Biochemist: The site on this UPF0311 protein, SAMN05421850_11140 from Alphaproteobacteria, poses a mixed chemical problem. Its strands and loops set aliphatic and aromatic side chains among charged ones, and any polar group that a binder strips of water needs compensation. How does a 63-residue minibinder cope with that?

The target sequence is: MDHLKSEFLFEMSAEIEPLQPVGATPAGKRYIAYVRGGTFEGPRLKGRVLPGGGDWVLVRSDRVFQLDVRITLETDDGALIYTTYRGARHGSADVMRRIAAGEPVRADEYYFRTTPYFETGADTYAWLNGIVSVGIGQDRPGGVTYRVHQIL

The starting binder is: EPLTPEEAAELAKELHALIKDGRKNGTTRTPEFKARDKELSEKLYAHYGAAGVMQQLSKLDDQ

In silico complex, binder last:
Amino acid sequence: MDHLKSEFLFEMSAEIEPLQPVGATPAGKRYIAYVRGGTFEGPRLKGRVLPGGGDWVLVRSDRVFQLDVRITLETDDGALIYTTYRGARHGSADVMRRIAAGEPVRADEYYFRTTPYFETGADTYAWLNGIVSVGIGQDRPGGVTYRVHQIL
Amino acid sequence: EPLTPEEAAELAKELHALIKDGRKNGTTRTPEFKARDKELSEKLYAHYGAAGVMQQLSKLDDQ
Repeated sequence: MDHLKSEFLFEMSAEIEPLQPVGATPAGKRYIAYVRGGTFEGPRLKGRVLPGGGDWVLVRSDRVFQLDVRITLETDDGALIYTTYRGARHGSADVMRRIAAGEPVRADEYYFRTTPYFETGADTYAWLNGIVSVGIGQDRPGGVTYRVHQIL
Repeated sequence: EPLTPEEAAELAKELHALIKDGRKNGTTRTPEFKARDKELSEKLYAHYGAAGVMQQLSKLDDQ
């Protein structure tokens, strides 16, 4: 019994503004994706992703997408949750080709993982301040969804 | 109306060219550039998602 225990927190998707393509730099290829909105929903909290956040993506020379995200979540009962995560996305040439063709791929066919951290002053959700979590990203036609799990 | 993979690839090339031309000509802040960027981005996000669009643009930059 040497595996981490986890509990599903919520599924999230974000609506993204047109990219700000910084382009090729010594660090890799930089793309900045500002968030226009979105939603999240789980058994203990749900609501929307506020505009104004973003993802400062680096596409590395080894073709890994390196995520660096800062966003604000607003629960349906009005609490604000500052959310940050880093992540990595990569897969085989076949999986990436299928994504490019608009074909659905399963989350277990490639690697798309994030490390969300939460910060809130709302008493109802204060337990979020003391946890670490892992998100599982999945490319789908129309966008990406994240399933976030608390590490127990 | 969903894009075919071929249509999506052509729109990605168009978006890539729009960005390069806008940088070259200094027109990335004009209403015309912003409107076309938004239109292409919306269609391409519906097909690829934002990460998929980054993948296409990165691939085109390698060419």

Structural biologist: Every structure and outcome here is a computational prediction, with no assay behind it. The starting binder has no reliably placed position on the target. Each step mutates the best design so far and is judged against it.

Biochemist: The first step is S41F, in the binder's second helix. What happens?

Structural biologist: Predicted binding is reduced. Neither the serine nor the phenylalanine version settles into a trustworthy pose, so contacts cannot explain the difference. S41 stays.

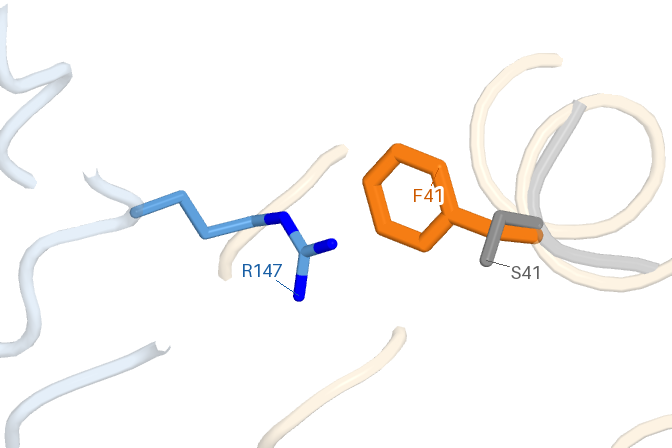
S41F near target R147, with the old binder laid onto the new pose, the old side chain in gray, the new in orange and the target in blue. Dashes in these pictures mark polar contacts in a single prediction; the text goes by what most predictions agree on, which may be fewer bonds.

Biochemist: What about M54I, in the third helix?

Structural biologist: It is predicted to boost binding and is carried forward. The binder now takes a defined position, with I54 against target L19, Y31, V57 and F65. Isoleucine is branched and less flexible than methionine, which probably suits this hydrophobic patch.

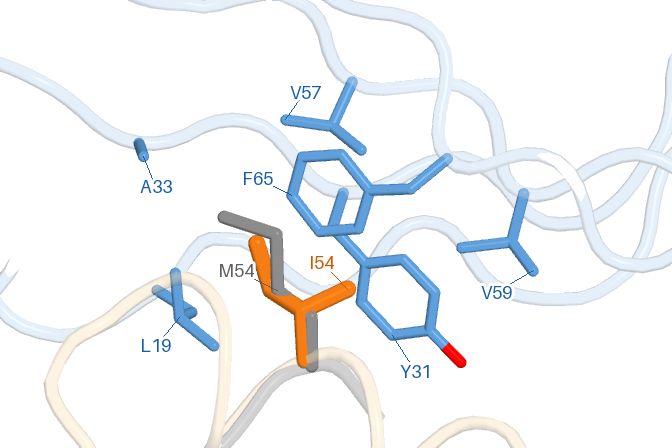
M54I with target L19, Y31, A33, V57, V59 and F65.

Biochemist: And R23M+I54T?

Structural biologist: The modelled interface deteriorates sharply, and both mutations are dropped. Before, R23 in the first helix rests on target P21 and hydrogen-bonds to its backbone, while I54 covers the hydrophobic patch. Afterward the binder cannot be placed reliably. A small, polar threonine plausibly covers that patch poorly, but this step does not separate the mutations.

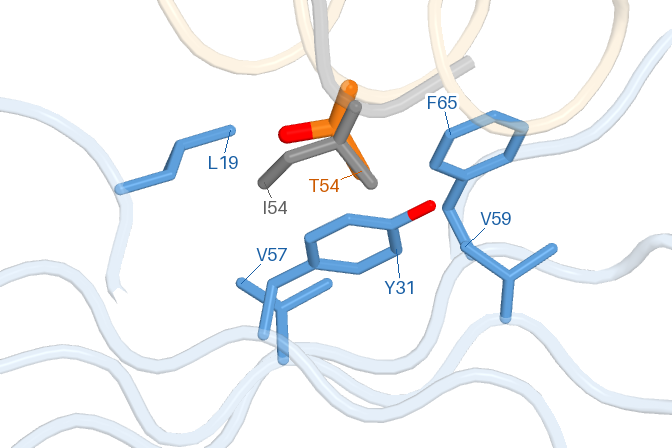
I54T with target L19, Y31, V57, V59 and F65.

Biochemist: How does D37S+A46G, in the second helix, fare?

Structural biologist: The modelled interaction gets weaker, so neither is kept. D37 grazes target P18, whereas serine makes no lasting contact. Glycine preserves A46's backbone hydrogen bond to target G142, but elsewhere binder R23 loses its packing on target P21. Glycine may loosen the helix, although either mutation could be responsible.

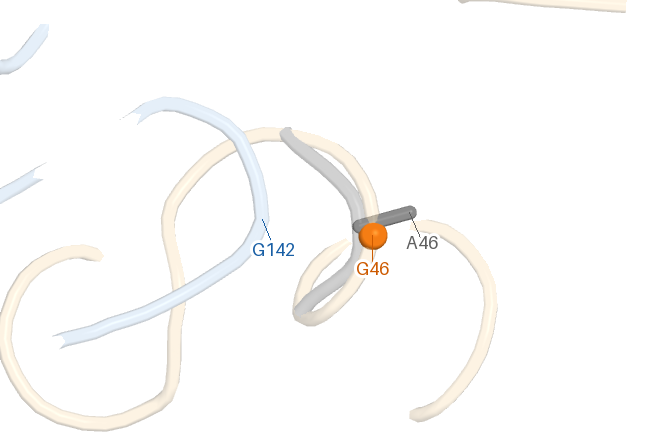
A46G beside target G142.

Biochemist: What does Y48E+D62S do?

Structural biologist: It is predicted to diminish binding greatly and is discarded. Y48, in the second helix, lies against target A100, and D62, in the third, forms a salt bridge with target K29. The variant has no dependable pose. Losing the aromatic surface, the charge pair or both could account for that.

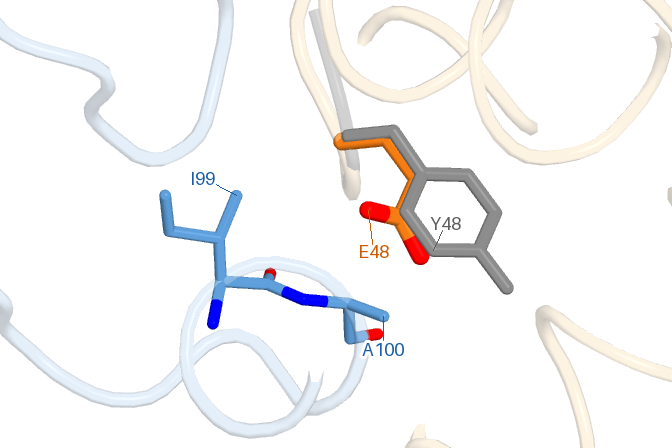
Y48E laid onto the earlier design's pose, near target I99 and A100.

Biochemist: What comes of I54K?

Structural biologist: Predicted binding is severely reduced, so isoleucine remains. Its packing with target L19, Y31, V57 and F65 gives way to an uncertain placement of the whole binder. The likely reason is the cost of burying a charged amine among hydrophobic side chains.

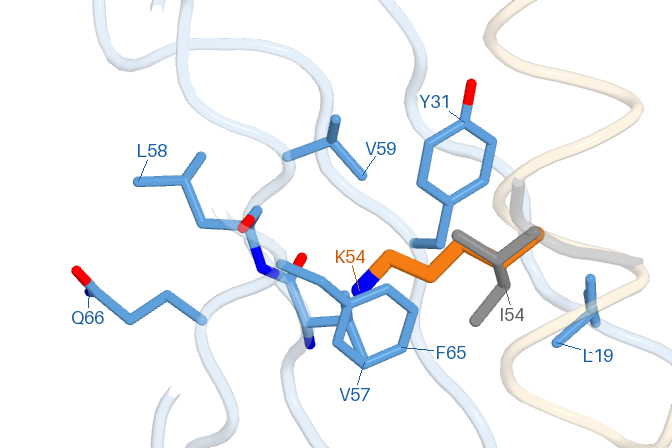
I54K laid onto the earlier design's pose, with target residues including L19, Y31, V57 and F65.

Biochemist: And A51F, a helical turn away?

Structural biologist: The modelled interface improves, and F51 joins I54. Alanine reaches only target F65, while phenylalanine also meets L67, R89, F112 and V144. The ring appears to fill a largely hydrophobic pocket that a methyl group leaves open.

Other contacts shift too. Binder Y45 and Q55 gain hydrogen bonds to the backbones of target G142 and M96, respectively, and binder S58 gains one to target K29. Binder P5 leaves target A101, while binder H47 and Q55 lose their hydrogen bonds to target A100 and R89.

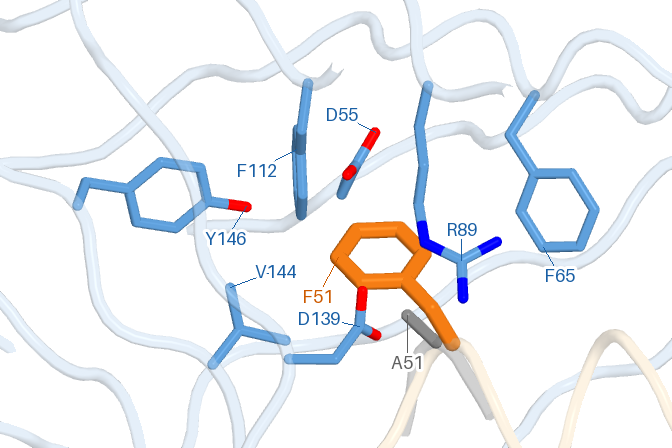
A51F with target D55, F65, R89, F112, D139, V144 and Y146.

Biochemist: How does I54L compare?

Structural biologist: Predicted binding is reduced, and I54 stays. Leucine touches the same target residues, L19, Y31, V57 and F65, and binder Q55 and Q56 even gain contacts, so the contacts do not explain the loss. Perhaps isoleucine's branching fits the surface more closely.

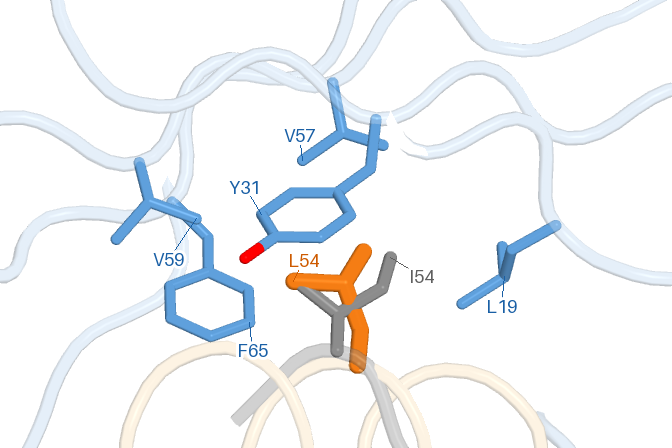
I54L with target L19, Y31, V57, V59 and F65.

Biochemist: What about R23M by itself?

Structural biologist: Predicted binding is essentially unchanged, and arginine is retained. Methionine only brushes target P21 and lacks the hydrogen bond to its backbone, while binder Y45 loses its backbone bond to target G142. Those contacts seem dispensable. This points to I54T as the main problem in R23M+I54T, though that design lacks F51.

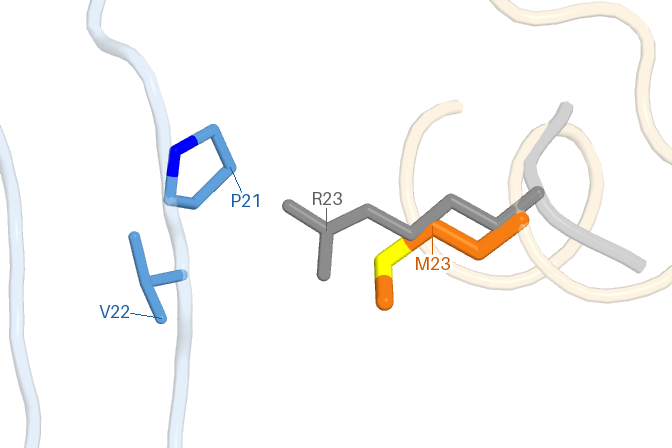
R23M beside target P21 and V22.

Biochemist: And R23E+D62N?

Structural biologist: Together they are predicted to diminish binding, so neither is adopted. Glutamate hardly reaches target P21, and asparagine turns the salt bridge with target K29 into a hydrogen bond. Binder Q55 regains its bond to target R89. The missing charge pair is a plausible cause, but E23 may contribute.

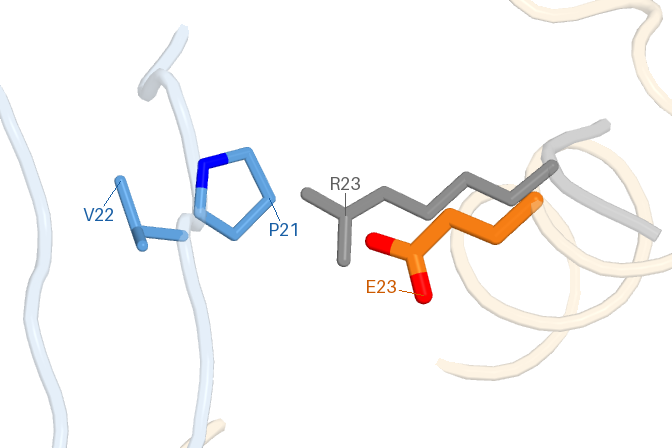
R23E beside target P21 and V22.

Biochemist: What happens with K38R, in the second helix?

Structural biologist: The modelled interaction gets stronger, making this the best design so far. Lysine skims target P18, whereas arginine packs against it. The broad guanidinium group may offer enough extra surface to outweigh the nearby positive charge of target R36.

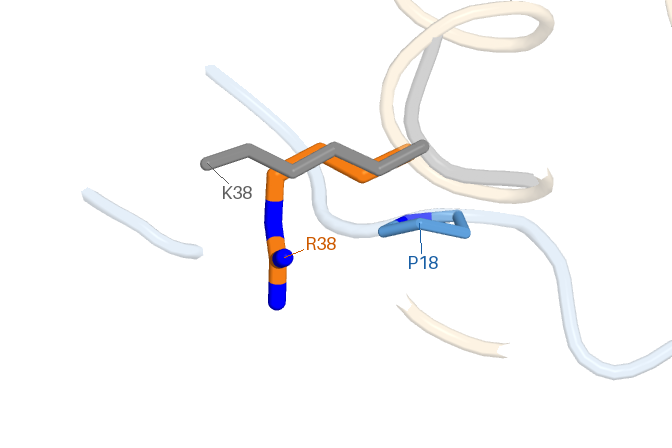
K38R beside target P18.

Biochemist: What about G49E, in the loop between the second and third helices?

Structural biologist: The modelled interface deteriorates badly, and glycine stays. G49 sits lightly against target R140, G142 and G143, and with glutamate no convincing pose remains. There may be no room for a side chain, or the turn may need backbone angles that favor glycine.

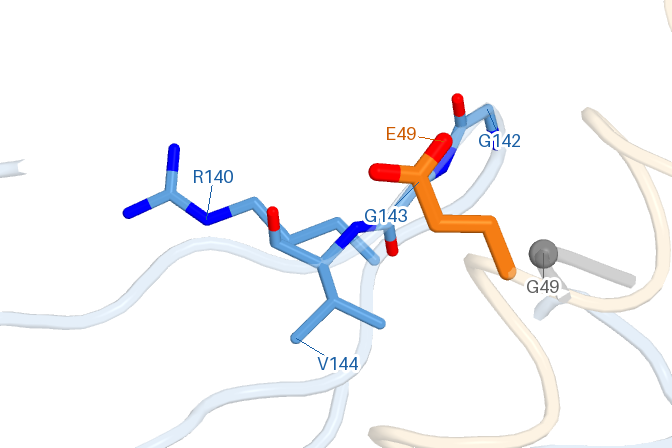
G49E laid onto the earlier design's pose, with target R140, G142, G143 and V144.

Biochemist: And next door, A50V?

Structural biologist: Predicted binding is improved, and valine is carried forward. Both side chains lie against target I16 from the start of the third helix. With no new partner, the gain presumably comes from valine's extra methyl groups making that contact snugger.

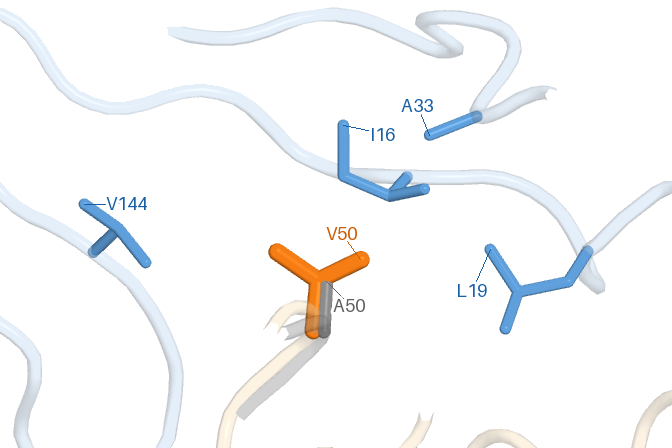
A50V with target I16, L19, A33 and V144.

Biochemist: How does H47M+G49Y turn out?

Structural biologist: The modelled interaction gets much weaker, and both are rejected. H47, in the second helix, has only glancing contact with target A100, A101, G102 and P141, as G49 does with the target loop around G142. The variant has no clear placement. That fits a need for glycine at position 49, though H47M is never tested alone.

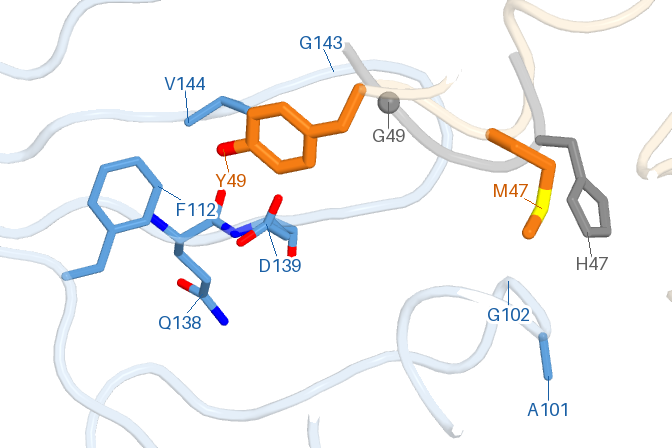
H47M+G49Y laid onto the earlier design's pose, with target residues including A101, G102, D139 and G143.

Biochemist: What does E42D+K59E do?

Structural biologist: The pair is predicted to boost binding, and both are kept. In the second helix, D42 maintains glutamate's salt bridge with target R36. Position 59, in the third, has no persistent target contact either way, and binder R38 loses its packing on target P18. The shorter acid might form its bridge with less loss of freedom, or the charge reversal might help indirectly; the contacts do not settle it.

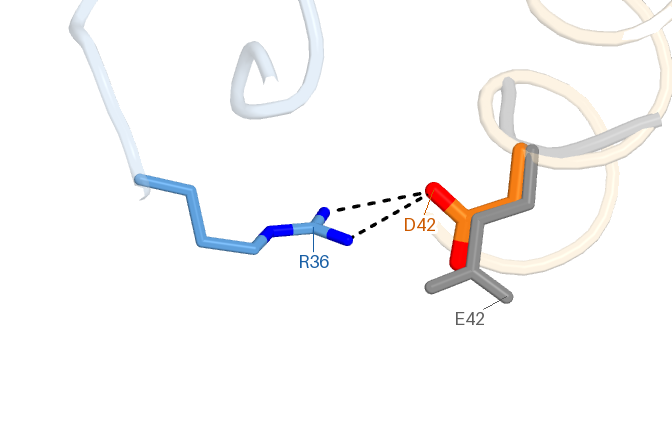
E42D beside target R36.

Biochemist: And G22A+K34L?

Structural biologist: Predicted binding stays about level, so neither is taken up. These positions, in the binder's first and second helices, make no sustained target contact before or after, which probably explains the indifference.

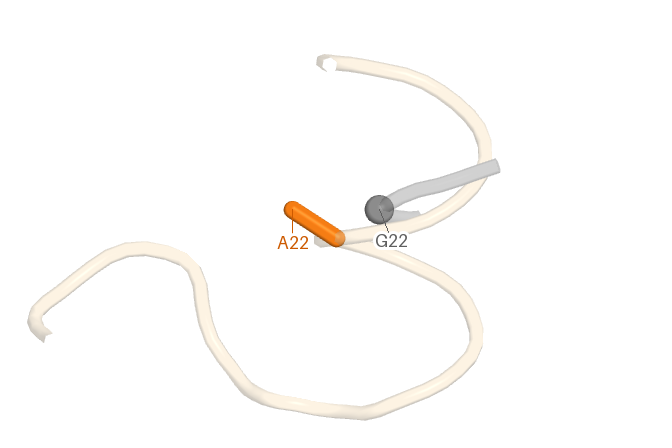
G22A, with no target residue close enough to be drawn.

Biochemist: What is the effect of S41D+F51Y?

Structural biologist: The modelled interface deteriorates, and S41 and F51 remain. Aspartate keeps serine's packing on target P18 and adds a hydrogen bond to the backbone of target L19. Tyrosine keeps the ring's contacts with target V57, F65, L67, R89, F112 and V144, and hydrogen-bonds to target D55 and Y146. Binder Y45 and V53 also gain packing on target L19. The added bonds may fail to repay the cost of removing water from the new polar groups, but neither mutation can be singled out.

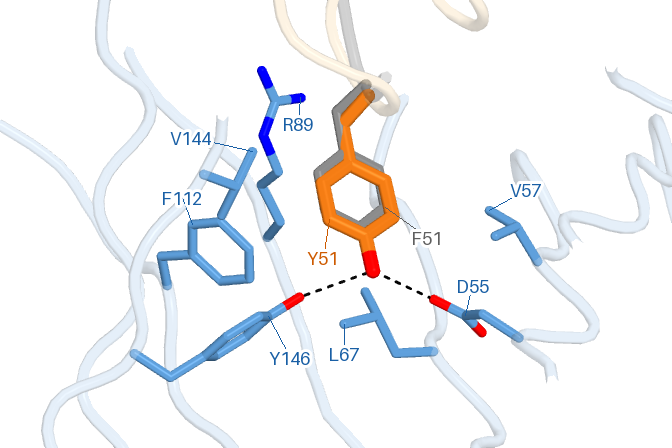
F51Y with target D55, V57, L67, R89, F112, V144 and Y146.

Biochemist: What about A9P, in the first helix?

Structural biologist: Predicted binding is about the same, and alanine stays. Neither residue holds a contact with the target. Proline often disrupts helices, but any distortion here seems not to reach the interface.

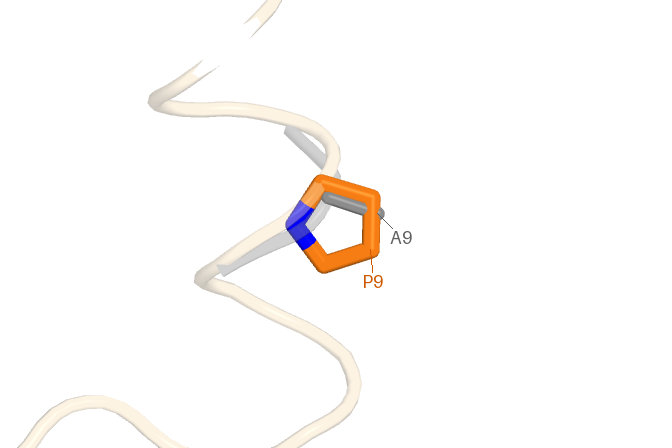
A9P, with no target residue near enough to be shown.

Biochemist: Which design is best overall?

Structural biologist: The one carrying K38R+E42D+A50V+F51 and I54 from A51F+M54I, together with K59E. Its predicted binding is greatly improved over the start, and its interface is modelled with confidence.

Its sequence is: EPLTPEEAAELAKELHALIKDGRKNGTTRTPEFKARDRELSDKLYAHYGVFGVIQQLSELDDQ

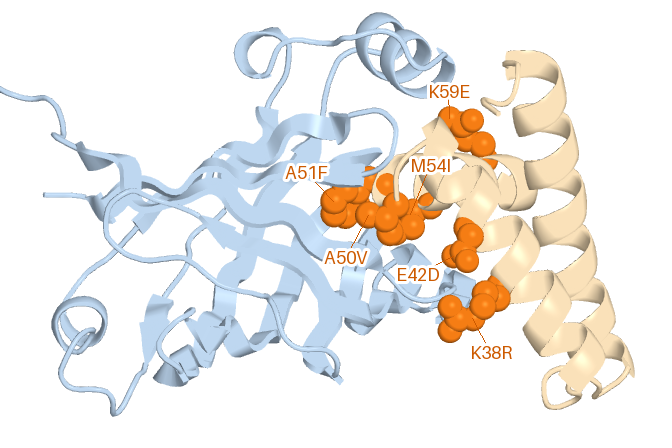
The whole final complex, with the target pale blue, the binder pale orange and side chains that differ from the start as orange spheres.

Biochemist: So what does this target want from a binder?

Structural biologist: The predictions favor a hydrophobic core presented by the third helix. That means isoleucine at 54 against target L19, Y31, V57 and F65, phenylalanine at 51 in the pocket around target F65, L67, F112 and V144, and valine at 50 on target I16. Glycine at 49 leads into that helix.

Around the core, they favor complementary charges: binder D42 with target R36, binder D62 with target K29, and binder R38, which pairs with target E17 in the final model. Binder Y45 packs against target I16 and E17, binder Y48 covers target A100, and binder S58 and D61 hydrogen-bond to target Y31, though no step isolates their contributions. Methionine at 23 and the mutations tried at 9, 22 and 34 make little difference.

They disfavor lysine or even leucine at 54, and replacing G49. On the less certain evidence of paired mutations, they also discourage threonine at 54, tyrosine at 51 and removing the acid at 62. Extra hydrogen bonds alone do not guarantee stronger predicted binding; close nonpolar fit at the center appears to matter more.